# Fitting an antibody to a charged helical face of CutA

The target is CutA, a bacterial divalent-cation tolerance protein, and the site is a mostly helical surface crowded with arginine and lysine. These side chains carry a positive tip on a long hydrocarbon stem, so each facing position of an antibody Fv poses a choice between pairing with the charge and packing against the stem.

Target: MKRQGSGGTRTGQRRRAIVVLVTAASERQADRIGRALVKSELAACVNILPGARSIFRWEGKLSQEREVLLIVKSRADLFGRLAAEVKRLHSYQVPEVIAVPISHGTADYLAWIQKTTHK

Starting Fv: VH: EVQLQESGPSLVKPSQTLSLTCSVTGDPEEAEELSWIRKFPGNKLEYMGYILHNGSTVYHPSLKSRISITRDTSKNQHYLQLSSVTTEDTATYYCANLRGDYWGEGTLVTVSA VL: DIVLTQSPATLSVTPGDSVSLSCRASQSVEVALHWYQQKSHESPRLLIKYADLRESGIPSRFSGSGSGTDFTLSINSVETEDFGMYFCQQSFKKPWTFGGGTKLEIK

Predicted complex (target, then binder):
């Protein structure tokens, strides 16, 4: 089955559902960020998973921190504003805000993401 | 939905402490985090500071030595205190939720001898 | 502090005209730039968040654009209810700051 017309490809790519991964320093910060993203319609849903253990190199030294992972469902065309809202609320100078496209999802769930995020 | 209302004296003498209350009615979650903004004569707006849900505060650096923002969650009220006022503190004072989509009506405070 | 410079200071127009209001930041604020309207004897009203996201209930004749240091609020076909002050505000770097405002007035 062929996709109808490539003329909508650019719009489809811009509005593609994405998962955004955000790490927060604490559950309180994660709650602030998650609530703000949903209330502002920059995200459809935010899952907050405590207990992340982060291992990384900082200033030439191996470091470890306890963090909280946010799994954010949103749209590609909202990513810039979503990232700006996270930066506004985050204690880190360089917060982790990265996204991957949702390659597959149930139709009703993907439609729900479109409906509950900013037009 | 939430409503915000500022209250307090309209006239304060120089060197005294300006004290204002912001009363929150409606959904308390909508204004759990709240900011204070003032508008000077001449239409200049200044973001004075805000209080977060955990009670921590962020203040404008120029006001840090004189400002206190607190709240009483049992009364759904937030408080602004600004000490050692001068005539340059004459302004209309607003409270707003942190996102800025709900604002109080504002209250004019004049600092005069 | 990030200084936001709005121009023009005053814009005199006839209802039906289309206008653009400028806000320039002294350093990049990325997309963390918001627009407020304040009419006489009213509180500020959020119009546009994050450069171009219109708040719910704001007429479609208002639109925002820009990123970095240069931002524009556009009003397509100004209506009589649109006259008043317009402020930009940045939330990129503390302390958060407002621009000096643009007064939109009837010609």
């Amino acid at each position: 089955m062929k996709r109808q017309g490539s003329g909508g490809t650019r719009t489809g790519q811009r509005r593609r559902a994405i998962v955004v991964l955000v790490t927060a320093a604490s559950e309180r910060q994660a709650d602030r960020i998650g609530r703000a993203l949903v209330k502002s319609e920059l995200a459809a849903c935010v899952n907050i998973l405590p207990g992340a253990r982060s291992i990384f190199r900082w200033e030439g030294k191996l470091s470890q921190e306890r963090e909280v992972l946010l799994i954010v469902k949103s749209r590609a065309d909202l990513f810039g504003r979503l990232a700006a809202e996270v930066k506004r609320l985050h204690s880190y100078q360089v917060p982790e805000v990265i996204a991957v496209p949702i390659s597959h999802g149930t139709a009703d769930y993907l439609a729900w993401i479109q409906k509950t995020t900013h037009k | 939905e939430v409503q915000l209302q500022e209250s307090g004296p309209s006239l304060v003498k120089p060197s005294q402490t300006l004290s204002l209350t912001c009363s929150v009615t409606g959904d308390p979650e909508e204004a759990e985090e709240l900011s204070w903004i003032r508008k000077f004569p001449g239409n200049k707006l200044e973001y004075m500071g805000y209080i977060l849900h955990n009670g921590s505060t962020v203040y404008h650096p120029s006001l840090k030595s004189r400002i206190s923002i607190t709240r009483d969650t049992s009364k759904n009220q937030h408080y602004l205190q600004l000490s050692s006022v001068t005539t340059e503190d004459t302004a209309t004072y607003y409270c707003a939720n942190l996102r800025g989509d709900y604002w109080g009506e504002g209250t004019l405070v004049t600092v005069s001898a | 502090d990030i200084v936001l410079t709005q121009s023009p200071a005053t814009l005199s127009v006839t209802p039906g005209d289309s206008v653009s209001l400028s806000c320039r930041a002294s350093q990049s604020v990325e997309v963390a730039l918001h627009w407020y309207q304040q009419k006489s004897h009213e509180s500020p009203r959020l119009l546009i968040k994050y450069a171009d996201l219109r708040e719910s209930g704001i007429p479609s004749r208002f639109s925002g654009s820009g990123s970095g240091t240069d931002f524009t609020l556009s009003i397509n076909s100004v209506e009589t209810e649109d006259f008043g002050m317009y402020f930009c505000q940045q939330s990129f770097k503390k302390p958060w700051t407002f621009g000096g405002g643009t007064k939109l007035e009837i010609k």

Every verdict on binding here comes from a prediction, and the structures too are computed rather than measured. Numbering is sequential along each chain and follows no antibody scheme. Each round mutates the parent, meaning the best design so far.

## The light-chain loops and heavy-chain position 33

Round 1 changes light-chain E to Q at position 30 and S to Y at position 91. The glutamate has no steady contact, and the serine rests on target R88. Would these mutations be worth keeping?

Result: No, predicted binding declines sharply, and no reliable pose emerges. The tyrosine may crowd target R88, though neither mutation is tested alone.

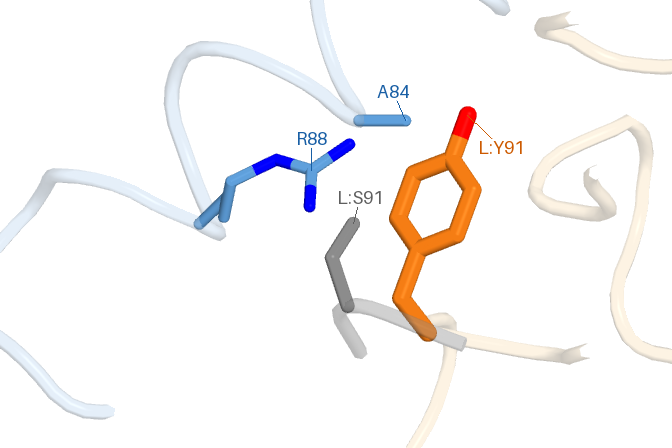
Light-chain S to Y at position 91, with the old side chain gray, the new one orange, and target A84 and R88 blue. Each close-up shows one of several predicted models, with close polar atoms joined by dashes; the text follows the consensus of the predictions, so the two can differ.

Round 2 changes light-chain A to T at position 51 and L to P at position 53. The alanine grazes target R81, while the leucine lies against R81 and H118. Does the pair disrupt association?

Result: Yes, severely in the prediction, which finds no convincing pose. Proline may remove useful packing or distort the loop.

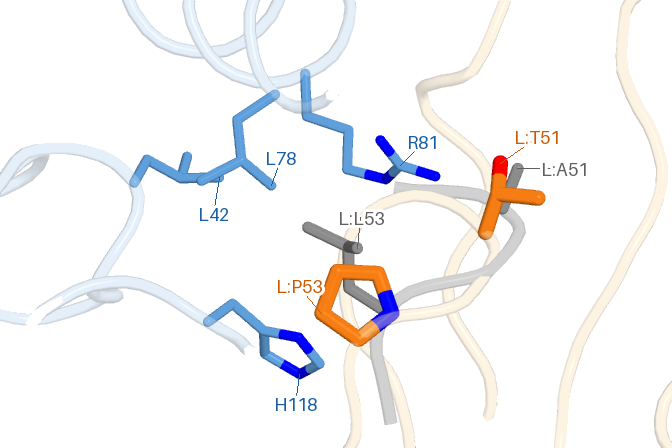
Light-chain L to P at position 53 and A to T at position 51, near target L42, L78, R81 and H118.

Round 3 changes heavy-chain E to W at position 33 and light-chain L to S at position 53. The glutamate forms a salt bridge with target R32, and the leucine touches target R81 and H118. Would you expect this to help engagement?

Result: No, it is predicted to hinder engagement greatly. The Fv cannot be placed reliably, and either mutation could be responsible.

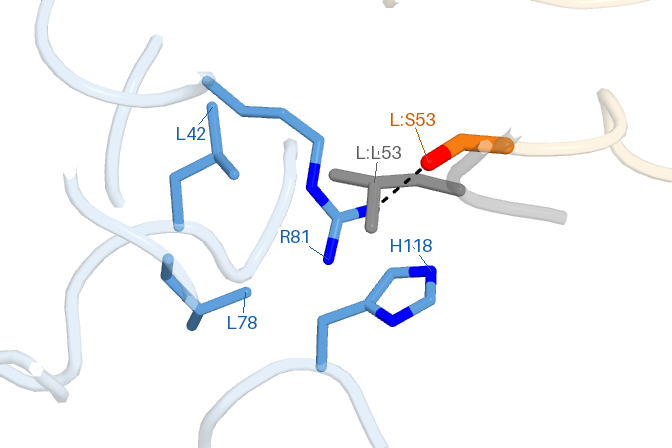
Light-chain L to S at position 53, near target L42, L78, R81 and H118.

## CDR-H1 and the CDR3 loops

Round 4 changes heavy-chain E to I at position 29, where the glutamate pairs with target R35. True or false: this favors binding relative to the parent?

Result: True in the prediction, and this design becomes the parent. The isoleucine packs against target R35, and a backbone hydrogen bond links it to R32. Covering an arginine stem seems worth more here than pairing with its tip.

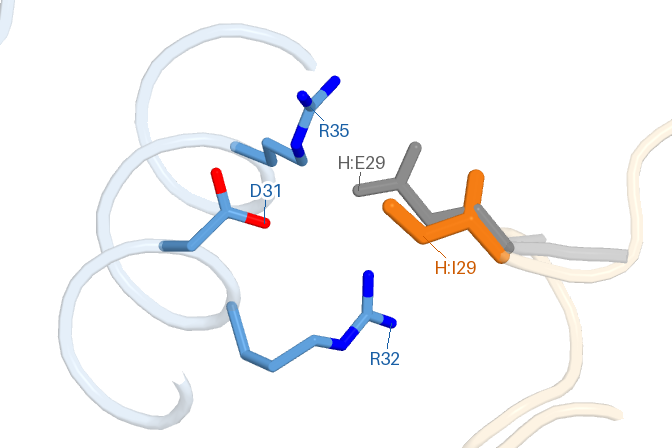
Heavy-chain E to I at position 29, near target D31, R32 and R35, with the old binder overlaid on the new pose.

Round 5 changes heavy-chain E to D at position 32 and R to L at position 99. The glutamate pairs with target R28 and R32, while the arginine presses against the like-charged target K39. Would you regret ordering this design?

Result: No, predicted binding improves, and both mutations carry forward. The aspartate keeps the bridge to target R28, and the leucine settles against target E85, R88 and L89. Trading repulsion for packing is a plausible cause, but the two mutations' effects cannot be separated.

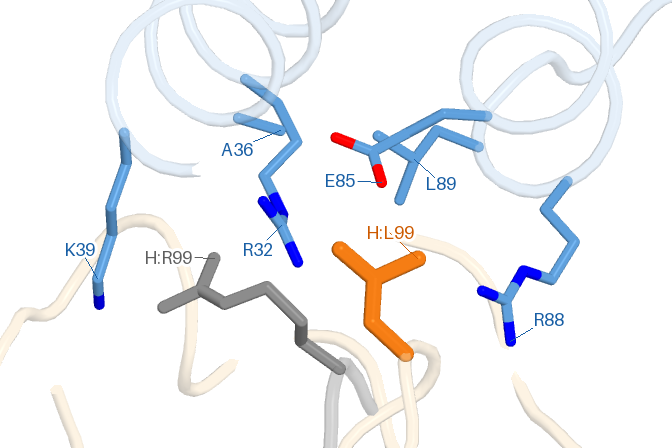
Heavy-chain R to L at position 99, among target R32, A36, K39, E85, R88 and L89.

Round 6 changes light-chain F to D at position 92 and W to Y at position 96. The phenylalanine lacks a steady partner, and the tryptophan leans on target R88. Are these worth adopting?

Result: Yes, computed binding improves, and both join the parent. The aspartate gains a salt bridge and a backbone hydrogen bond with target K87, while the tyrosine still covers target R88. The new charge pair may help, as may the smaller ring.

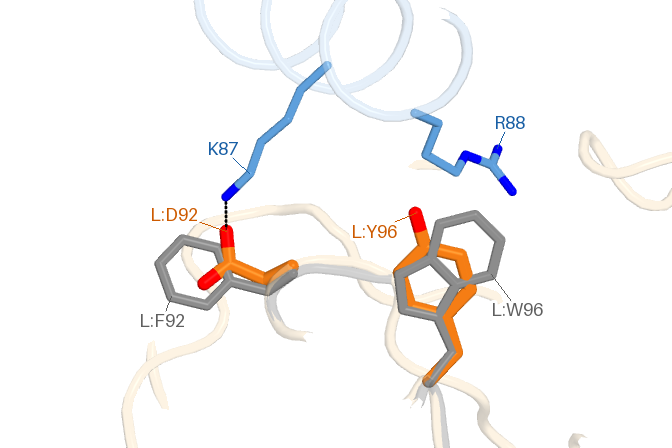
Light-chain W to Y at position 96 and F to D at position 92, beside target K87 and R88.

## Around target R32, R81 and R88

Round 7 changes heavy-chain E to D at position 33. The glutamate pairs with target R32 and packs against R32 and L89. Does shortening it disrupt association?

Result: No, modelled association is essentially unaffected, and the parent stays. The salt bridge survives without the packing, suggesting that charge matters more than length here.

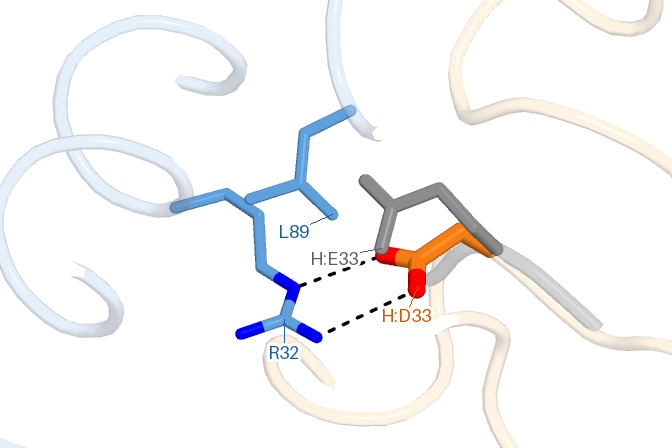
Heavy-chain E to D at position 33, beside target R32 and L89.

Round 8 repeats heavy-chain E to D at position 33 and adds L to I at position 98 of that chain. The glutamate meets target R32 and L89, and the leucine has a backbone hydrogen bond with target R88. Should this help engagement?

Result: No, predicted engagement is about the same, and neither mutation is kept. The salt bridge and hydrogen bond persist, and the isoleucine adds packing on target R88 without evident benefit.

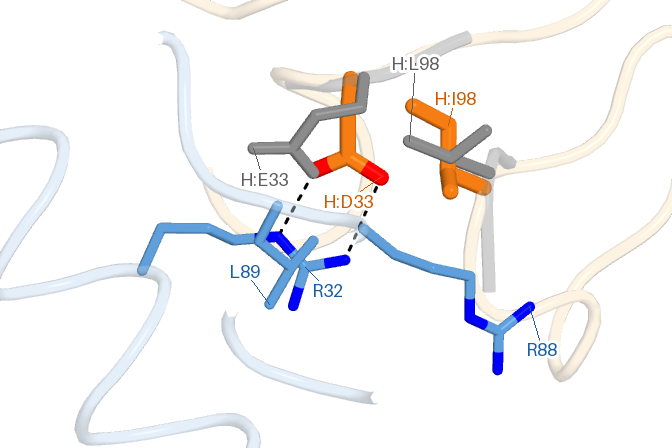
Heavy-chain E to D at position 33 and L to I at position 98, near target R32, R88 and L89.

Round 9 changes light-chain V to D at position 31, where the valine rests on target R81. True or false: this favors binding?

Result: False, it strongly disfavors predicted binding. The aspartate keeps the packing and adds a salt bridge to target R81, so the local contacts do not explain the loss. Stripping water from the acid may be costly, and heavy-chain I29 and E30 also lose backbone hydrogen bonds with target R32.

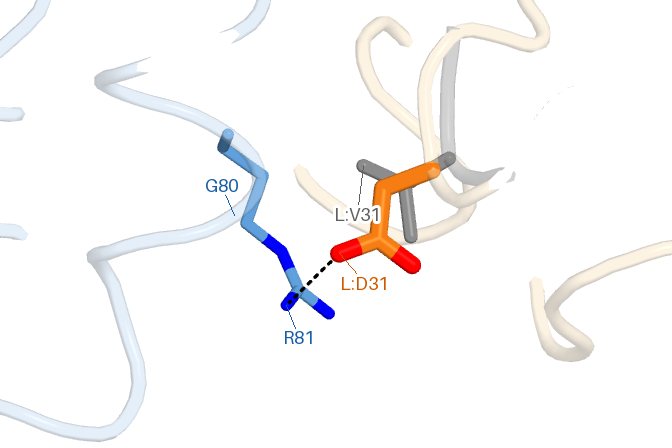
Light-chain V to D at position 31, beside target G80 and R81.

Round 10 changes heavy-chain L to Q at position 98, the site of a backbone hydrogen bond with target R88. Is this an order you would regret?

Result: Probably, since predicted binding gets much worse. The glutamine only brushes target R32 and R88, and the hydrogen bond disappears. Leucine and isoleucine both support that bond, so a nonpolar side chain may hold the loop in place.

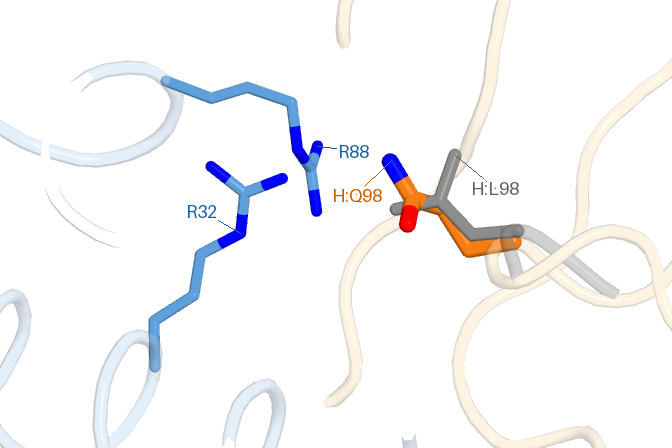
Heavy-chain L to Q at position 98, near target R32 and R88, with the old binder overlaid on the new pose.

Round 11 changes light-chain A to I at position 51 and S to T at position 91. The alanine has no consistent contact, and the serine touches target R88. Would the pair be worth keeping?

Result: Not especially, as computed binding barely changes, and the parent stays. The isoleucine skims target R81, and the threonine preserves the packing on target R88, probably because it is still small.

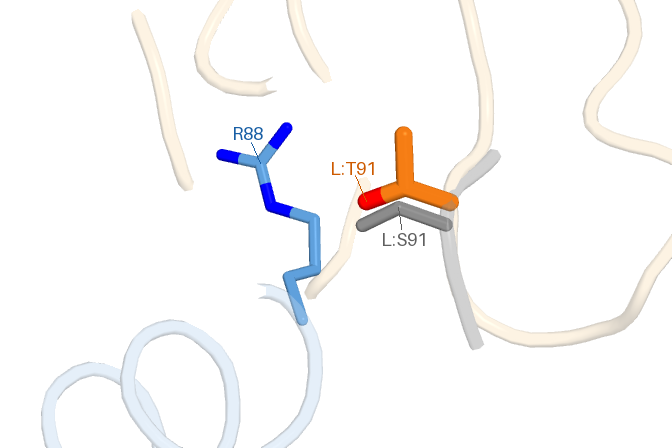
Light-chain S to T at position 91, beside target R88.

## The heavy-chain loops and CDR-L2

Round 12 changes heavy-chain L to K at position 52 and L to R at position 99. The first leucine touches target S91, the second target E85 and L89. Do these mutations disrupt association?

Result: Yes, modelled association suffers badly. The lysine hydrogen-bonds to the backbone of target R88 and H90, but the arginine gives up the leucine's packing and sits near target K39. Added positive charge probably suits this surface poorly.

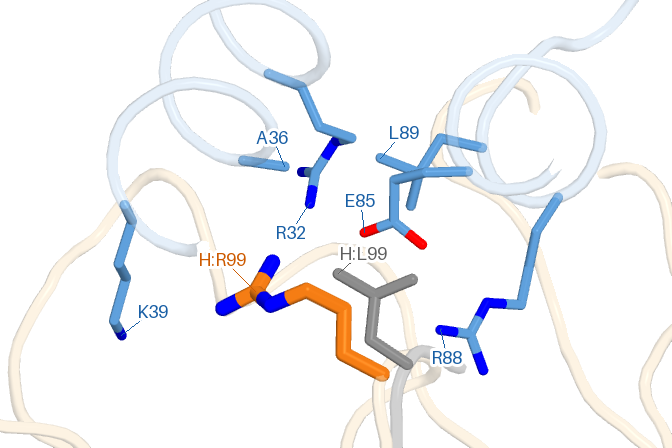
Heavy-chain L to R at position 99, among target R32, A36, K39, E85, R88 and L89.

Round 13 changes heavy-chain I to E at position 29 and L to Q at position 99. The isoleucine nestles among target R28, D31, R32 and R35, and the leucine meets target E85 and L89. Would you expect better engagement?

Result: No, predicted engagement is far weaker. The glutamate pairs with target R35 but lies near the negative D31, while the glutamine makes only glancing contacts. Repulsion and lost packing may both contribute.

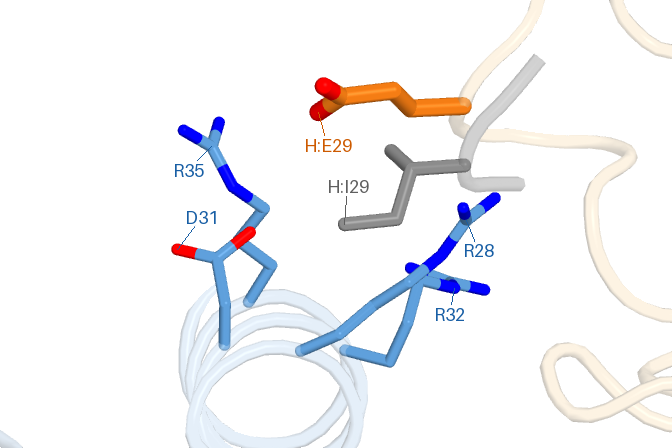
Heavy-chain I to E at position 29, among target R28, D31, R32 and R35.

Round 14 changes heavy-chain L to I at position 99 and light-chain Y to F at position 50. The leucine touches target E85 and L89. The tyrosine lies across target R81, A84 and E85 and hydrogen-bonds to E85 and R88. True or false: the pair favors binding?

Result: False, computed binding falls steeply. The phenylalanine keeps the ring packing but loses those two hydrogen bonds, and the isoleucine hardly reaches the target. The hydroxyl, the leucine's shape or both appear to matter.

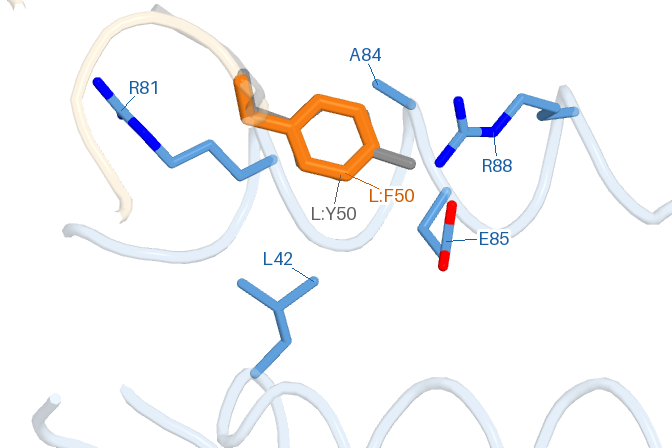
Light-chain Y to F at position 50, near target L42, R81, A84, E85 and R88.

Round 15 changes heavy-chain D to R at position 32 and light-chain L to G at position 53. The aspartate pairs with target R28, and the leucine covers target L42, R81 and H118. Would you regret this order?

Result: Probably, because predicted binding is much worse. The new arginine faces the like charge of target R28, and the glycine scarcely meets target R81. Either could account for the decline.

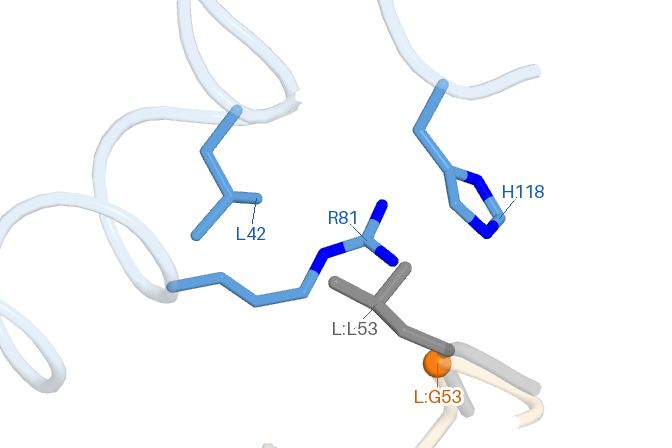
Light-chain L to G at position 53, near target L42, R81 and H118.

Round 16 changes heavy-chain I to D at position 29 and L to A at position 99. The isoleucine contacts target R28, D31, R32 and R35, and the leucine target E85 and L89. Are these worth adopting?

Result: No, modelled binding declines greatly. The aspartate just grazes target R32 and R35, and the alanine target R88. Both are probably too short to replace the lost packing.

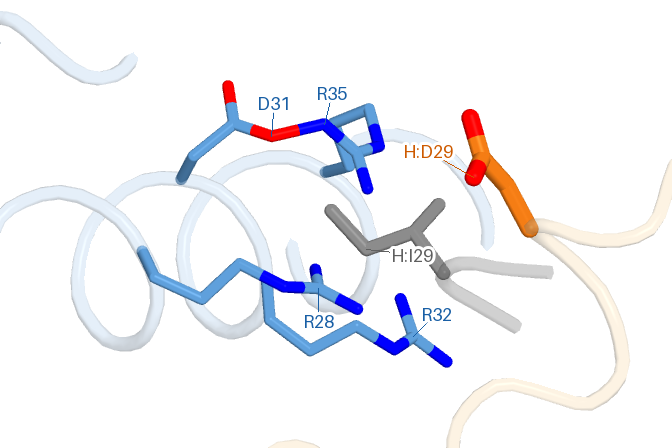
Heavy-chain I to D at position 29, among target R28, D31, R32 and R35.

Round 17 changes heavy-chain I to E at position 29 and L to R at position 99, starting from the same contacts as round 16. Does restoring these original residues disrupt association?

Result: Yes, predicted association is far weaker. The glutamate sits near target D31 without a bridge to R35, and the arginine makes only faint contacts. Two packed patches appear to be lost together.

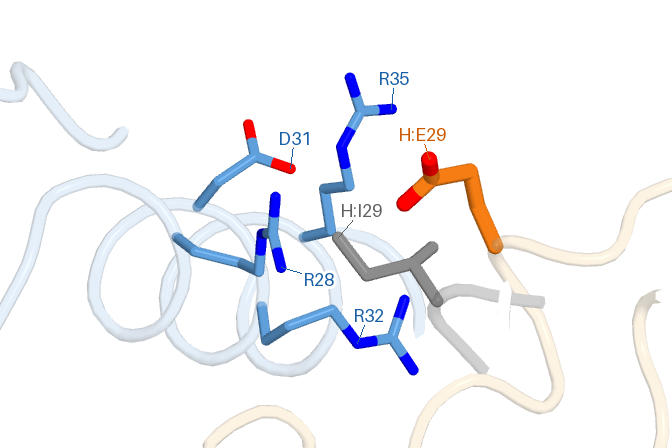
Heavy-chain I to E at position 29, beside target R28, D31, R32 and R35.

## The whole interface

The best design comes from round 6, with a confidently modelled interface and far better predicted binding than the start. Its heavy chain carries E to I at position 29, E to D at position 32 and R to L at position 99. Its light chain carries F to D at position 92 and W to Y at position 96.

Final Fv: VH: EVQLQESGPSLVKPSQTLSLTCSVTGDPIEADELSWIRKFPGNKLEYMGYILHNGSTVYHPSLKSRISITRDTSKNQHYLQLSSVTTEDTATYYCANLLGDYWGEGTLVTVSA VL: DIVLTQSPATLSVTPGDSVSLSCRASQSVEVALHWYQQKSHESPRLLIKYADLRESGIPSRFSGSGSGTDFTLSINSVETEDFGMYFCQQSDKKPYTFGGGTKLEIK

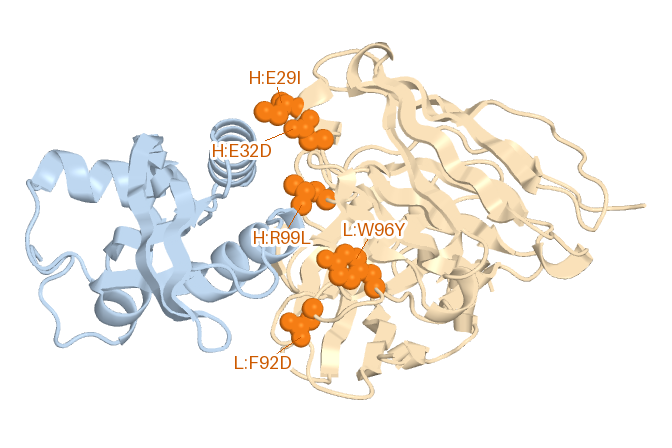
The final complex, with the target pale blue, the binder pale orange and side chains that differ from the start as orange spheres.

The predictions favor nonpolar packing on this charged face. The clearest cases, each tested by a single mutation, are heavy-chain I29 among the arginine stems, heavy-chain L98 beside target R88 and light-chain V31 on target R81. Paired mutations also point to leucine at heavy-chain position 99 and light-chain position 53, and to tyrosine with its hydroxyl at light-chain position 50.

The favored design uses acids selectively: heavy-chain D32 faces target R28, heavy-chain E33 faces target R32 (aspartate serves about as well), and light-chain D92 faces target K87. Against target R88, it sets a small side chain at light-chain position 91 and an aromatic ring at position 96.

The predictions argue against positive charges near target R28 or K39, acids beside target D31, and shrinking the packing residues or making them polar. A new salt bridge is not enough reason to give up a well-placed nonpolar side chain.